# A nanobody against a helical face of a DUF5655 protein

A proline on a helical stretch of the target, a bacterial DUF5655 domain-containing protein, was the landmark of this site, meeting both a tyrosine and a tryptophan of the starting nanobody (VHH, 118 residues). All structures and binding outcomes described here were computed, not measured.

Target sequence: MTADELMFFSPMPDALPLYEILCDRLRAECPDTILKVQQSQITFKARYGFAFVSLRRMKGCPEVFMIVSFSLSHRLESPRIALAVEPYPGRWTHHMIISEMGQIDDELLDWLREAHDFALTK

Starting nanobody: QWQLVESGGGLVQAGGSLRLSCTASGFPVSTAIMGWYRQTAGNEREWVAFITREGLTAYADSVKGRFTISRDNAKNTVYLQMNSLKPEDTAVYYCAAWYGLSPKGGHWGQGTPVTVSS

Computed backbone of the complex, before any changes:
Amino acid sequence: MTADELMFFSPMPDALPLYEILCDRLRAECPDTILKVQQSQITFKARYGFAFVSLRRMKGCPEVFMIVSFSLSHRLESPRIALAVEPYPGRWTHHMIISEMGQIDDELLDWLREAHDFALTK
Amino acid sequence: QWQLVESGGGLVQAGGSLRLSCTASGFPVSTAIMGWYRQTAGNEREWVAFITREGLTAYADSVKGRFTISRDNAKNTVYLQMNSLKPEDTAVYYCAAWYGLSPKGGHWGQGTPVTVSS
Repeated sequence: MTADELMFFSPMPDALPLYEILCDRLRAECPDTILKVQQSQITFKARYGFAFVSLRRMKGCPEVFMIVSFSLSHRLESPRIALAVEPYPGRWTHHMIISEMGQIDDELLDWLREAHDFALTK
Repeated sequence: QWQLVESGGGLVQAGGSLRLSCTASGFPVSTAIMGWYRQTAGNEREWVAFITREGLTAYADSVKGRFTISRDNAKNTVYLQMNSLKPEDTAVYYCAAWYGLSPKGGHWGQGTPVTVSS
């Protein structure tokens, strides 16, 4: 973890354990991932950005959370997806509310790996 | 049980120095991200400093060059060395820990008051 990542979480430090687990698992699944800390999000990048983490509150967020977002070529039909938008034809950006460690599971990592692979094939 | 106990707060003149201590029990400080926050009356807690498990440090702009966070694993203690203190540094200082893959979120101390007189 870098100083920039720590500073990003300074407004909501209770979310740090969630972010660390996500990063550890994602780096293990997709070792070529590059991250970029920006003012409003942390972007996970292969050839293109395929996922990001933000702390912007959405409808339904509890006190401690992070938003995990990722892009696929299709729309997921899961109650875990808080919002899905199609900013470009054939690219669906999904937003999930993560507030507990158990939500960082094999299903989420499968979606993130699919998003990573989608970004590589464009 | 996991506890954090702050000490070392008090009254100090502007330009002076103070060393805060935060002793943990129930977990090794080397396994957590440790931090200091401060709070003035009527305001939200303000971040001051972090130290990672690996010893990487980060500081708020308002304290860079004046404050140093450090860790002594043998004493299970985190320190905040505060130099060149200003009246604006007057606050209650809280130690906090974010314990890795443990099931709980952050743990907070009870706080130690610091008053910097002009």

Residues were numbered sequentially along each chain, without an antibody numbering scheme. Each variant was built on the current lead, the best design up to that point, and compared with it.

## CDR2 and the target's N-terminus

With A58F, predicted binding suffered. The binder's Ala58 had only grazed target Ala3 and Met7, and with phenylalanine there the nanobody could not be placed reliably. The ring may have been too large for the gap, and the starting design was retained.

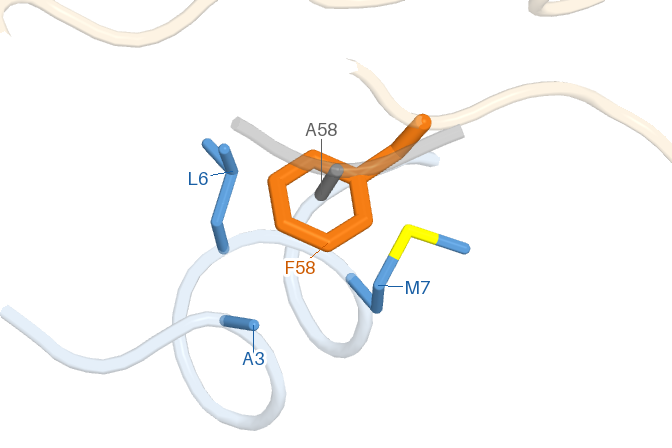
A58F beside target Ala3, Leu6 and Met7, with the old side chain in gray, the new one in orange and target residues in blue. The close-ups each come from a single predicted structure, whose polar contacts are dashed; the discussion ignores those that don't recur across predictions.

Predicted affinity after L56I was greatly improved. Leucine had rested against target Thr2 and Ala3, whereas isoleucine lightly brushed Met1, Thr2, Ala3 and Leu6, and binder Phe50 gained contact with target Pro13. The β-branched side chain may have let the neighboring surface settle more closely. This variant became the current lead.

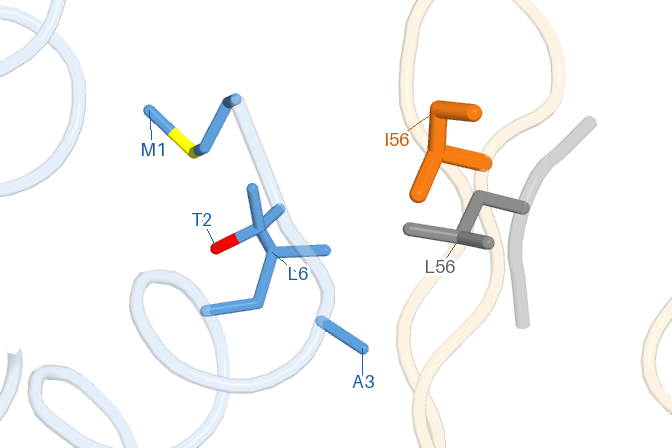
L56I beside target Met1, Thr2, Ala3 and Leu6.

## The hydrophobic patch around target Leu6

The computed effect of I33D, in CDR1, was strongly unfavorable for binding. Isoleucine had lain against target Leu6 and Leu16, and the aspartate variant found no dependable binding mode. Burying a charge between leucines was probably costly.

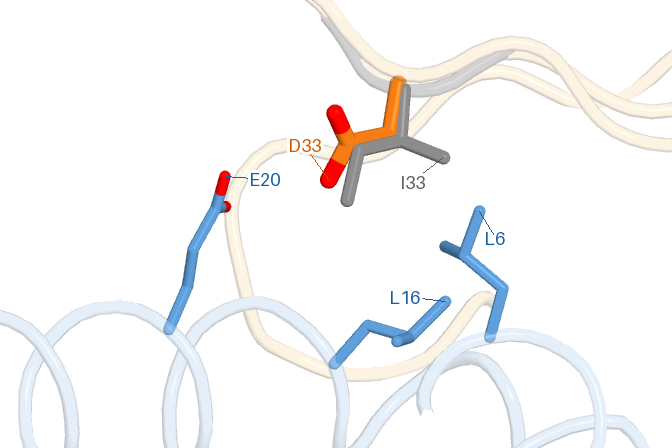
I33D laid onto the earlier design's pose, with target Leu6, Leu16 and Glu20.

The I33V variant also lost much of its predicted affinity. Valine still met target Leu6 but fell short of Leu16, as did binder Phe50. A contact gained between binder Leu101 and target Ile21 did not compensate, suggesting that position 33 needed reach as well as hydrophobicity.

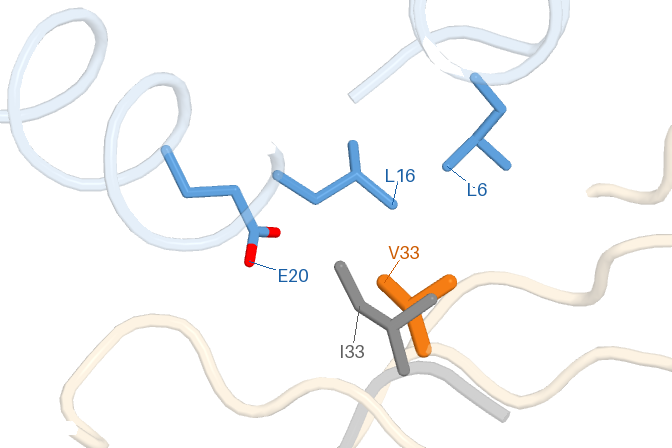
I33V beside target Leu6, Leu16 and Glu20.

In the case of A58Y, modelled binding suffered severely. In the current lead, binder Ala58 sat snugly against target Ala3 and Leu6, and tyrosine left the complex without a convincing arrangement. Again, there appeared to be too little room for an aromatic ring.

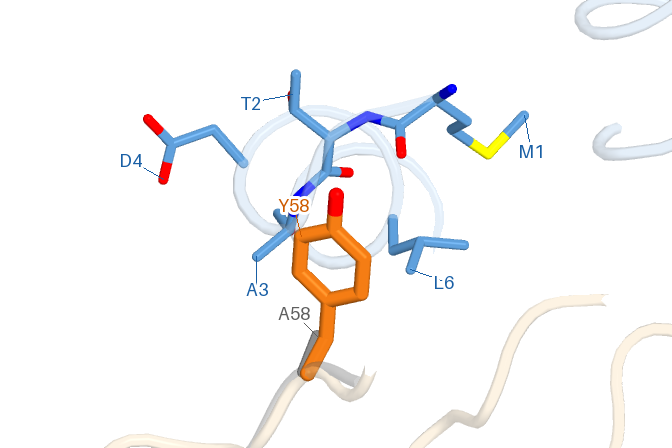
A58Y laid onto the earlier design's pose, with target Met1, Thr2, Ala3, Asp4 and Leu6.

Expected affinity after F50S/Y99R was reduced. Binder Phe50 had spanned target Leu6, Ser10, Pro13 and Leu16, of which serine kept only Leu6, while Arg99 lost the tyrosine's faint contact with target Pro17. Binder Thr52 and Ile56 gained contacts with target Met1 and Ala3, respectively. Loss of the phenyl ring was the likelier cause, although neither substitution was tested alone. The L56I design remained the current lead.

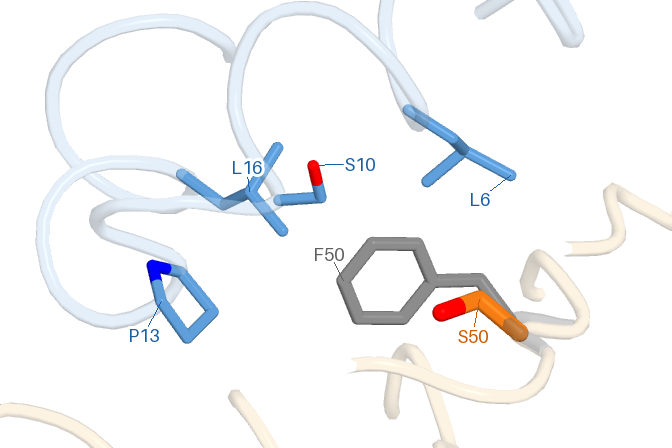
F50S beside target Leu6, Ser10, Pro13 and Leu16.

## CDR3 and the edges of the site

G105A was computed to be neutral for binding and was not kept. Glycine and alanine both lay at the fringe of target Asp14, where an added methyl group apparently had little to offer.

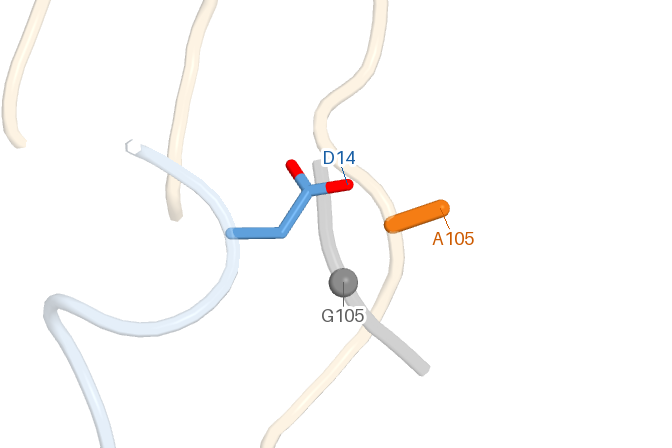
G105A beside target Asp14.

The G100E variant roughly kept its predicted affinity, leaving the current lead in place. Glycine had skimmed target Pro17, Ile21 and Met101, and glutamate stayed loosely beside Pro17 and Met101. The charge could probably remain in solvent.

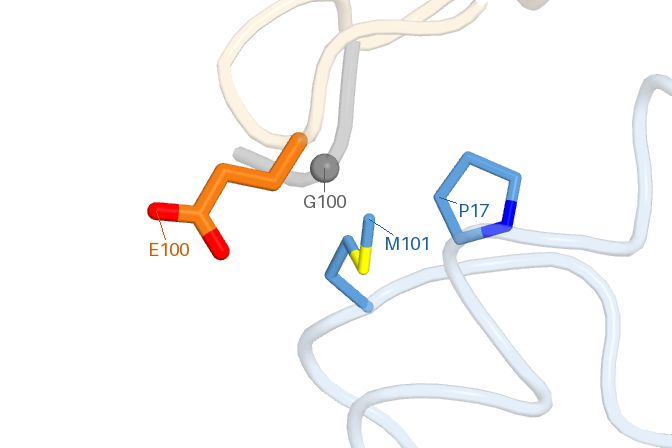
G100E beside target Pro17 and Met101.

With W98V/G100V, predicted binding fell sharply. Binder Trp98 had covered target Pro13, Asp14 and Pro17 and hydrogen-bonded to Asp14, but Val98 kept only the proline contacts. Binder Val100 reached target Glu20, while binder Phe50 lost target Leu16. Removal of the indole was a plausible cause, though the paired change could not establish this.

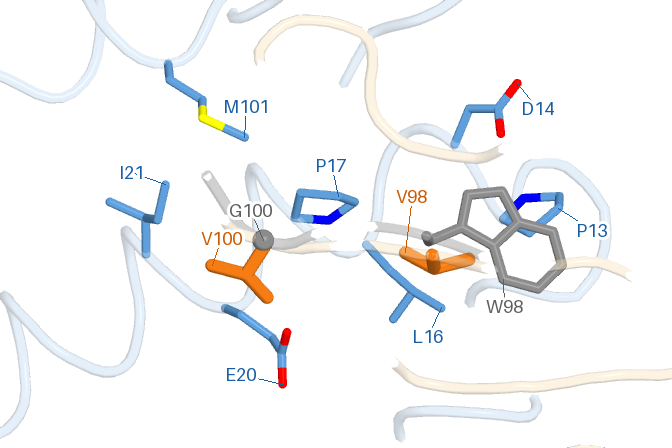
W98V/G100V among target residues including Pro13, Asp14, Pro17 and Glu20.

Modelled affinity after I56T/G100A was improved, and both substitutions entered the current lead. Binder Thr56 preserved the β-branch and the light contacts with target Met1, Thr2, Ala3 and Leu6. Binder Ala100, like glycine, only skirted target Pro17, Ile21 and Met101. These contacts did not explain the gain, and neither substitution could be credited alone.

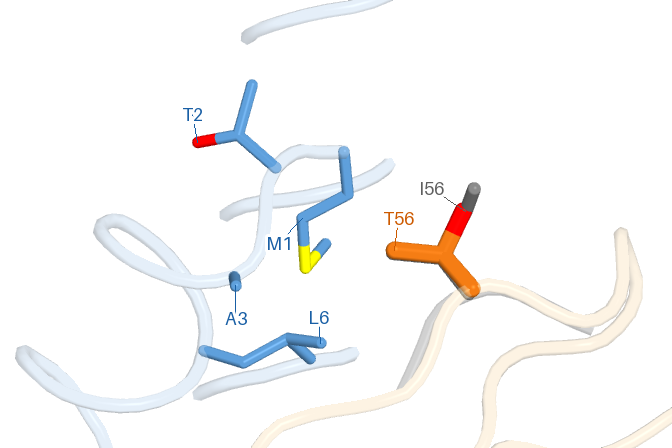
I56T beside target Met1, Thr2, Ala3 and Leu6.

The predicted effect of G105D on binding was neutral, and it was not adopted. Where glycine had grazed target Asp14, aspartate brought a like charge close, while a similar pairing of binder Glu54 with target Glu20 disappeared. These changes may have offset each other, or both may have been weak in solvent.

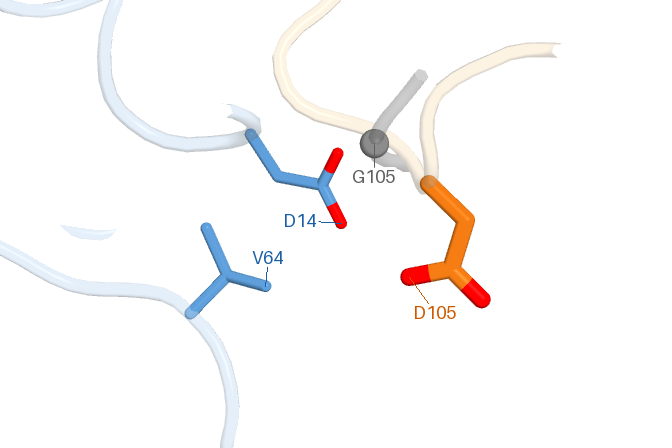
G105D beside target Asp14 and Val64.

## The aromatic center and its neighbors

The T56H/W98M variant showed a large loss of predicted affinity. Binder Thr56 had lain loosely along the target's N-terminus, and binder Trp98 had engaged target Pro13, Asp14 and Pro17. No trustworthy complex emerged for the variant, so the loss could not be apportioned between the substitutions.

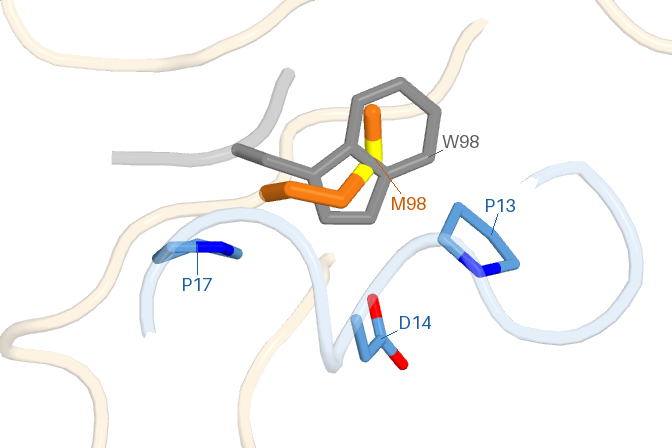
W98M beside target Pro13, Asp14 and Pro17.

As for A100L, computed binding was essentially unaffected. Leucine exchanged alanine's marginal contacts with target Pro17, Ile21 and Met101 for a firmer one with Glu20, and binder Ile33 gained contact with target Leu6. Position 100 seemed tolerant of larger side chains, but alanine stayed.

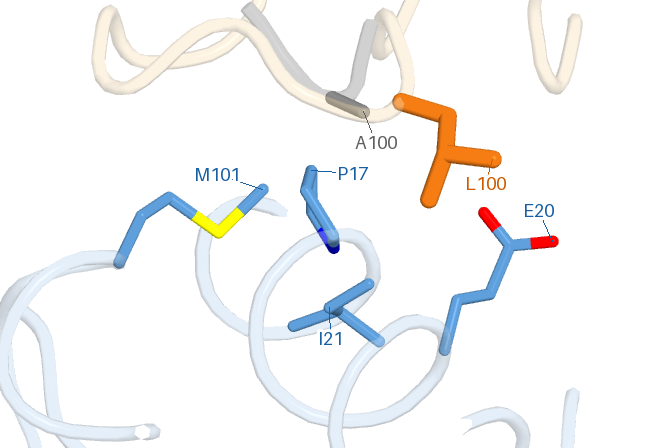
A100L beside target Pro17, Glu20, Ile21 and Met101.

Predicted affinity after I33Y/F50N was greatly reduced. In the current lead, binder Ile33 met target Met1 and Leu16, and binder Phe50 bridged target Leu6, Ser10, Pro13 and Leu16. The variant's placement was uncertain. Added bulk at one position, a smaller polar group at the other, or both could have disrupted this largely nonpolar patch.

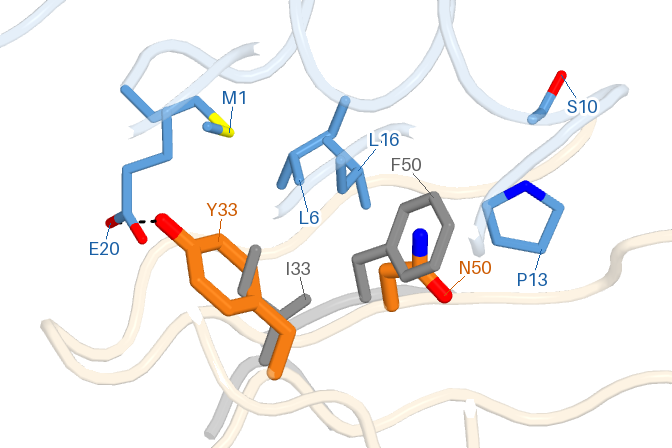
I33Y/F50N among target residues including Met1, Leu6, Ser10, Pro13 and Leu16.

W98Y was strongly unfavorable for modelled binding, and the current lead stood. Tryptophan had combined a broad surface over target Pro13 and Pro17 with a hydrogen bond to Asp14, whereas tyrosine gave no well-defined complex. This single substitution suggested that the indole's size and geometry mattered beyond aromaticity alone.

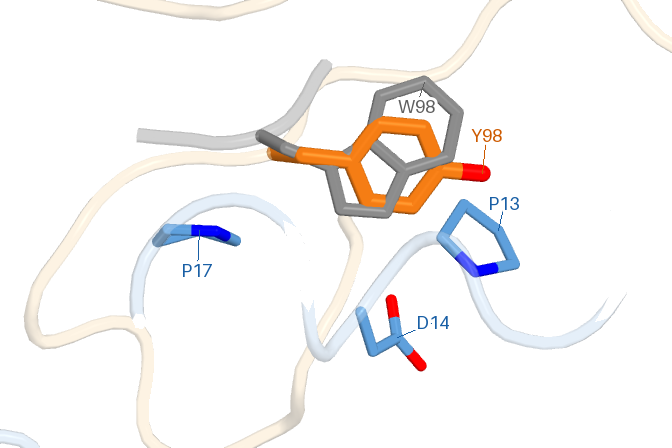
W98Y beside target Pro13, Asp14 and Pro17.

## CDR2 from target Met1 to Glu20

The T52A variant gained predicted affinity and became the current lead. Alanine preserved threonine's contact with target Leu6, and binder Glu54 and Thr56 both formed hydrogen bonds to the backbone of target Met1. The smaller side chain may have allowed the loop to approach the N-terminus.

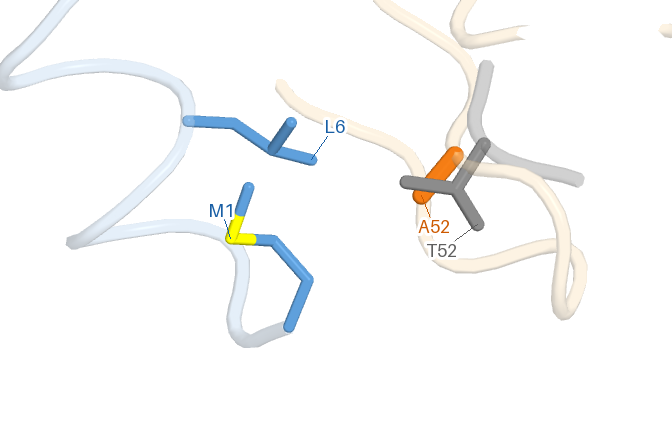
T52A beside target Met1 and Leu6.

With A58L, expected binding declined, and alanine was retained. Leucine met target Ala3 and Leu6 as alanine had, but binder Phe50 lost target Pro13 and Leu16, and binder Ala52 lost target Leu6. Binder Trp98 gained target Leu16 and a hydrogen bond to the Pro13 backbone, and binder Trp108 reached that proline. The extra bulk may have tilted the nanobody at the expense of CDR2.

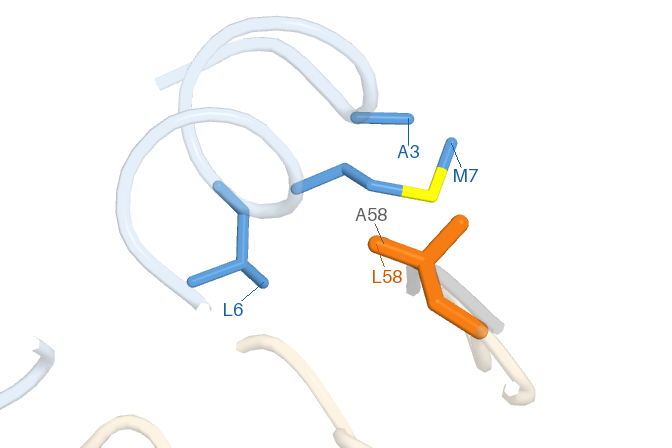
A58L beside target Ala3, Leu6 and Met7.

Computed affinity after R53G/S102K was about unchanged, and the pair was not carried forward. Glycine removed the salt bridge from binder Arg53 to target Glu20, and lysine lost the serine's slight contact with target Met101. The salt bridge probably contributed little, unless the second substitution masked its loss.

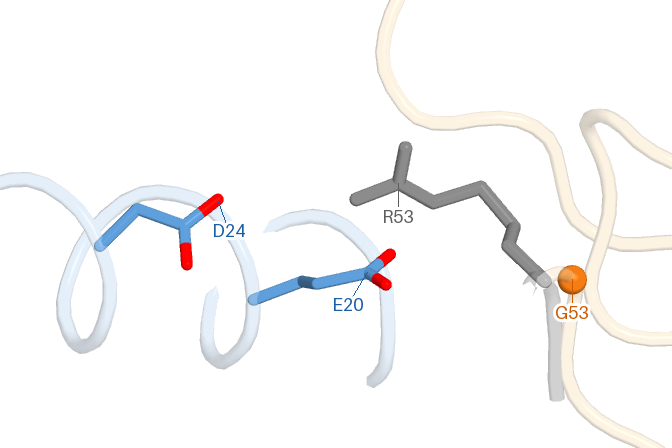
R53G beside target Glu20 and Asp24.

A58P was predicted to be neutral for binding and did not displace the current lead. Proline kept target Ala3 and Leu6 and added Met7, while binder Trp98 and Trp108 made the same gains as with leucine. However, binder Ala52 lost target Leu6, and binder Thr56 lost target Thr2 and the hydrogen bond to Met1. The compact ring seemed to permit an even trade, with the contacts of binder Phe50 preserved.

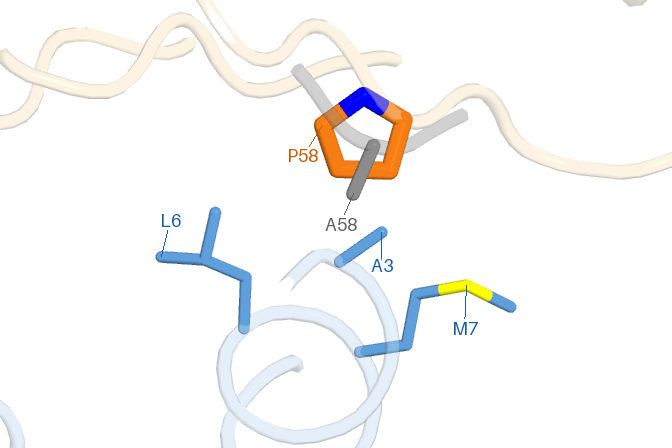
A58P beside target Ala3, Leu6 and Met7.

## The interface as a whole

The best design was the variant that introduced T52A. It differed from the starting nanobody by T52A/L56T/G100A and ranked far above it in predicted binding, with a confidently modelled interface.

Final nanobody: QWQLVESGGGLVQAGGSLRLSCTASGFPVSTAIMGWYRQTAGNEREWVAFIAREGTTAYADSVKGRFTISRDNAKNTVYLQMNSLKPEDTAVYYCAAWYALSPKGGHWGQGTPVTVSS

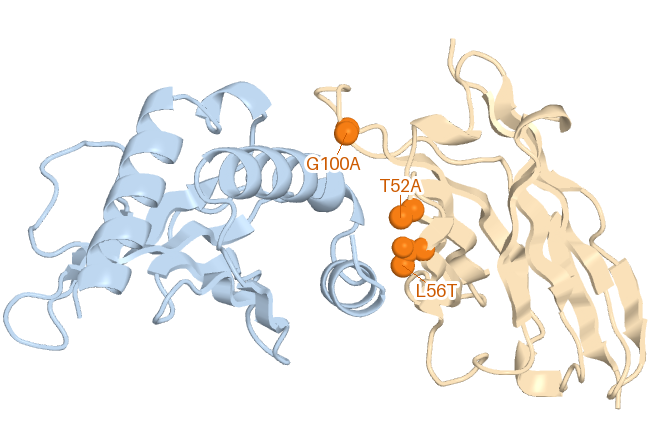
The final complex, with the target in pale blue, the binder in pale orange and the side chains of T52A/L56T/G100A as orange spheres.

The predictions favored a closely fitted hydrophobic center on the binder: isoleucine at 33 to reach target Leu16, phenylalanine at 50 across target Leu6, Ser10, Pro13 and Leu16, and tryptophan at 98 to cover target Pro13 and Pro17 while hydrogen-bonding to Asp14. The evidence for position 50 came only from paired substitutions. Binder Tyr37 and Trp47 supported this center along target Met7, Ser10 and Pro13, and the backbone of binder Gly106 bonded to target Asp14, but these positions were never varied.

Near the target's N-terminus, the predictions favored compact binder side chains: alanine at 52, a β-branched residue at 56, and alanine or proline at 58. Binder positions 100 and 105 tolerated varied chemistry, including negative charge, and the Arg53 salt bridge appeared dispensable. The changes to avoid, by these predictions, were shortening or charging position 33, placing small polar residues at 50, putting leucine or an aromatic ring at 58, and replacing Trp98, even with tyrosine.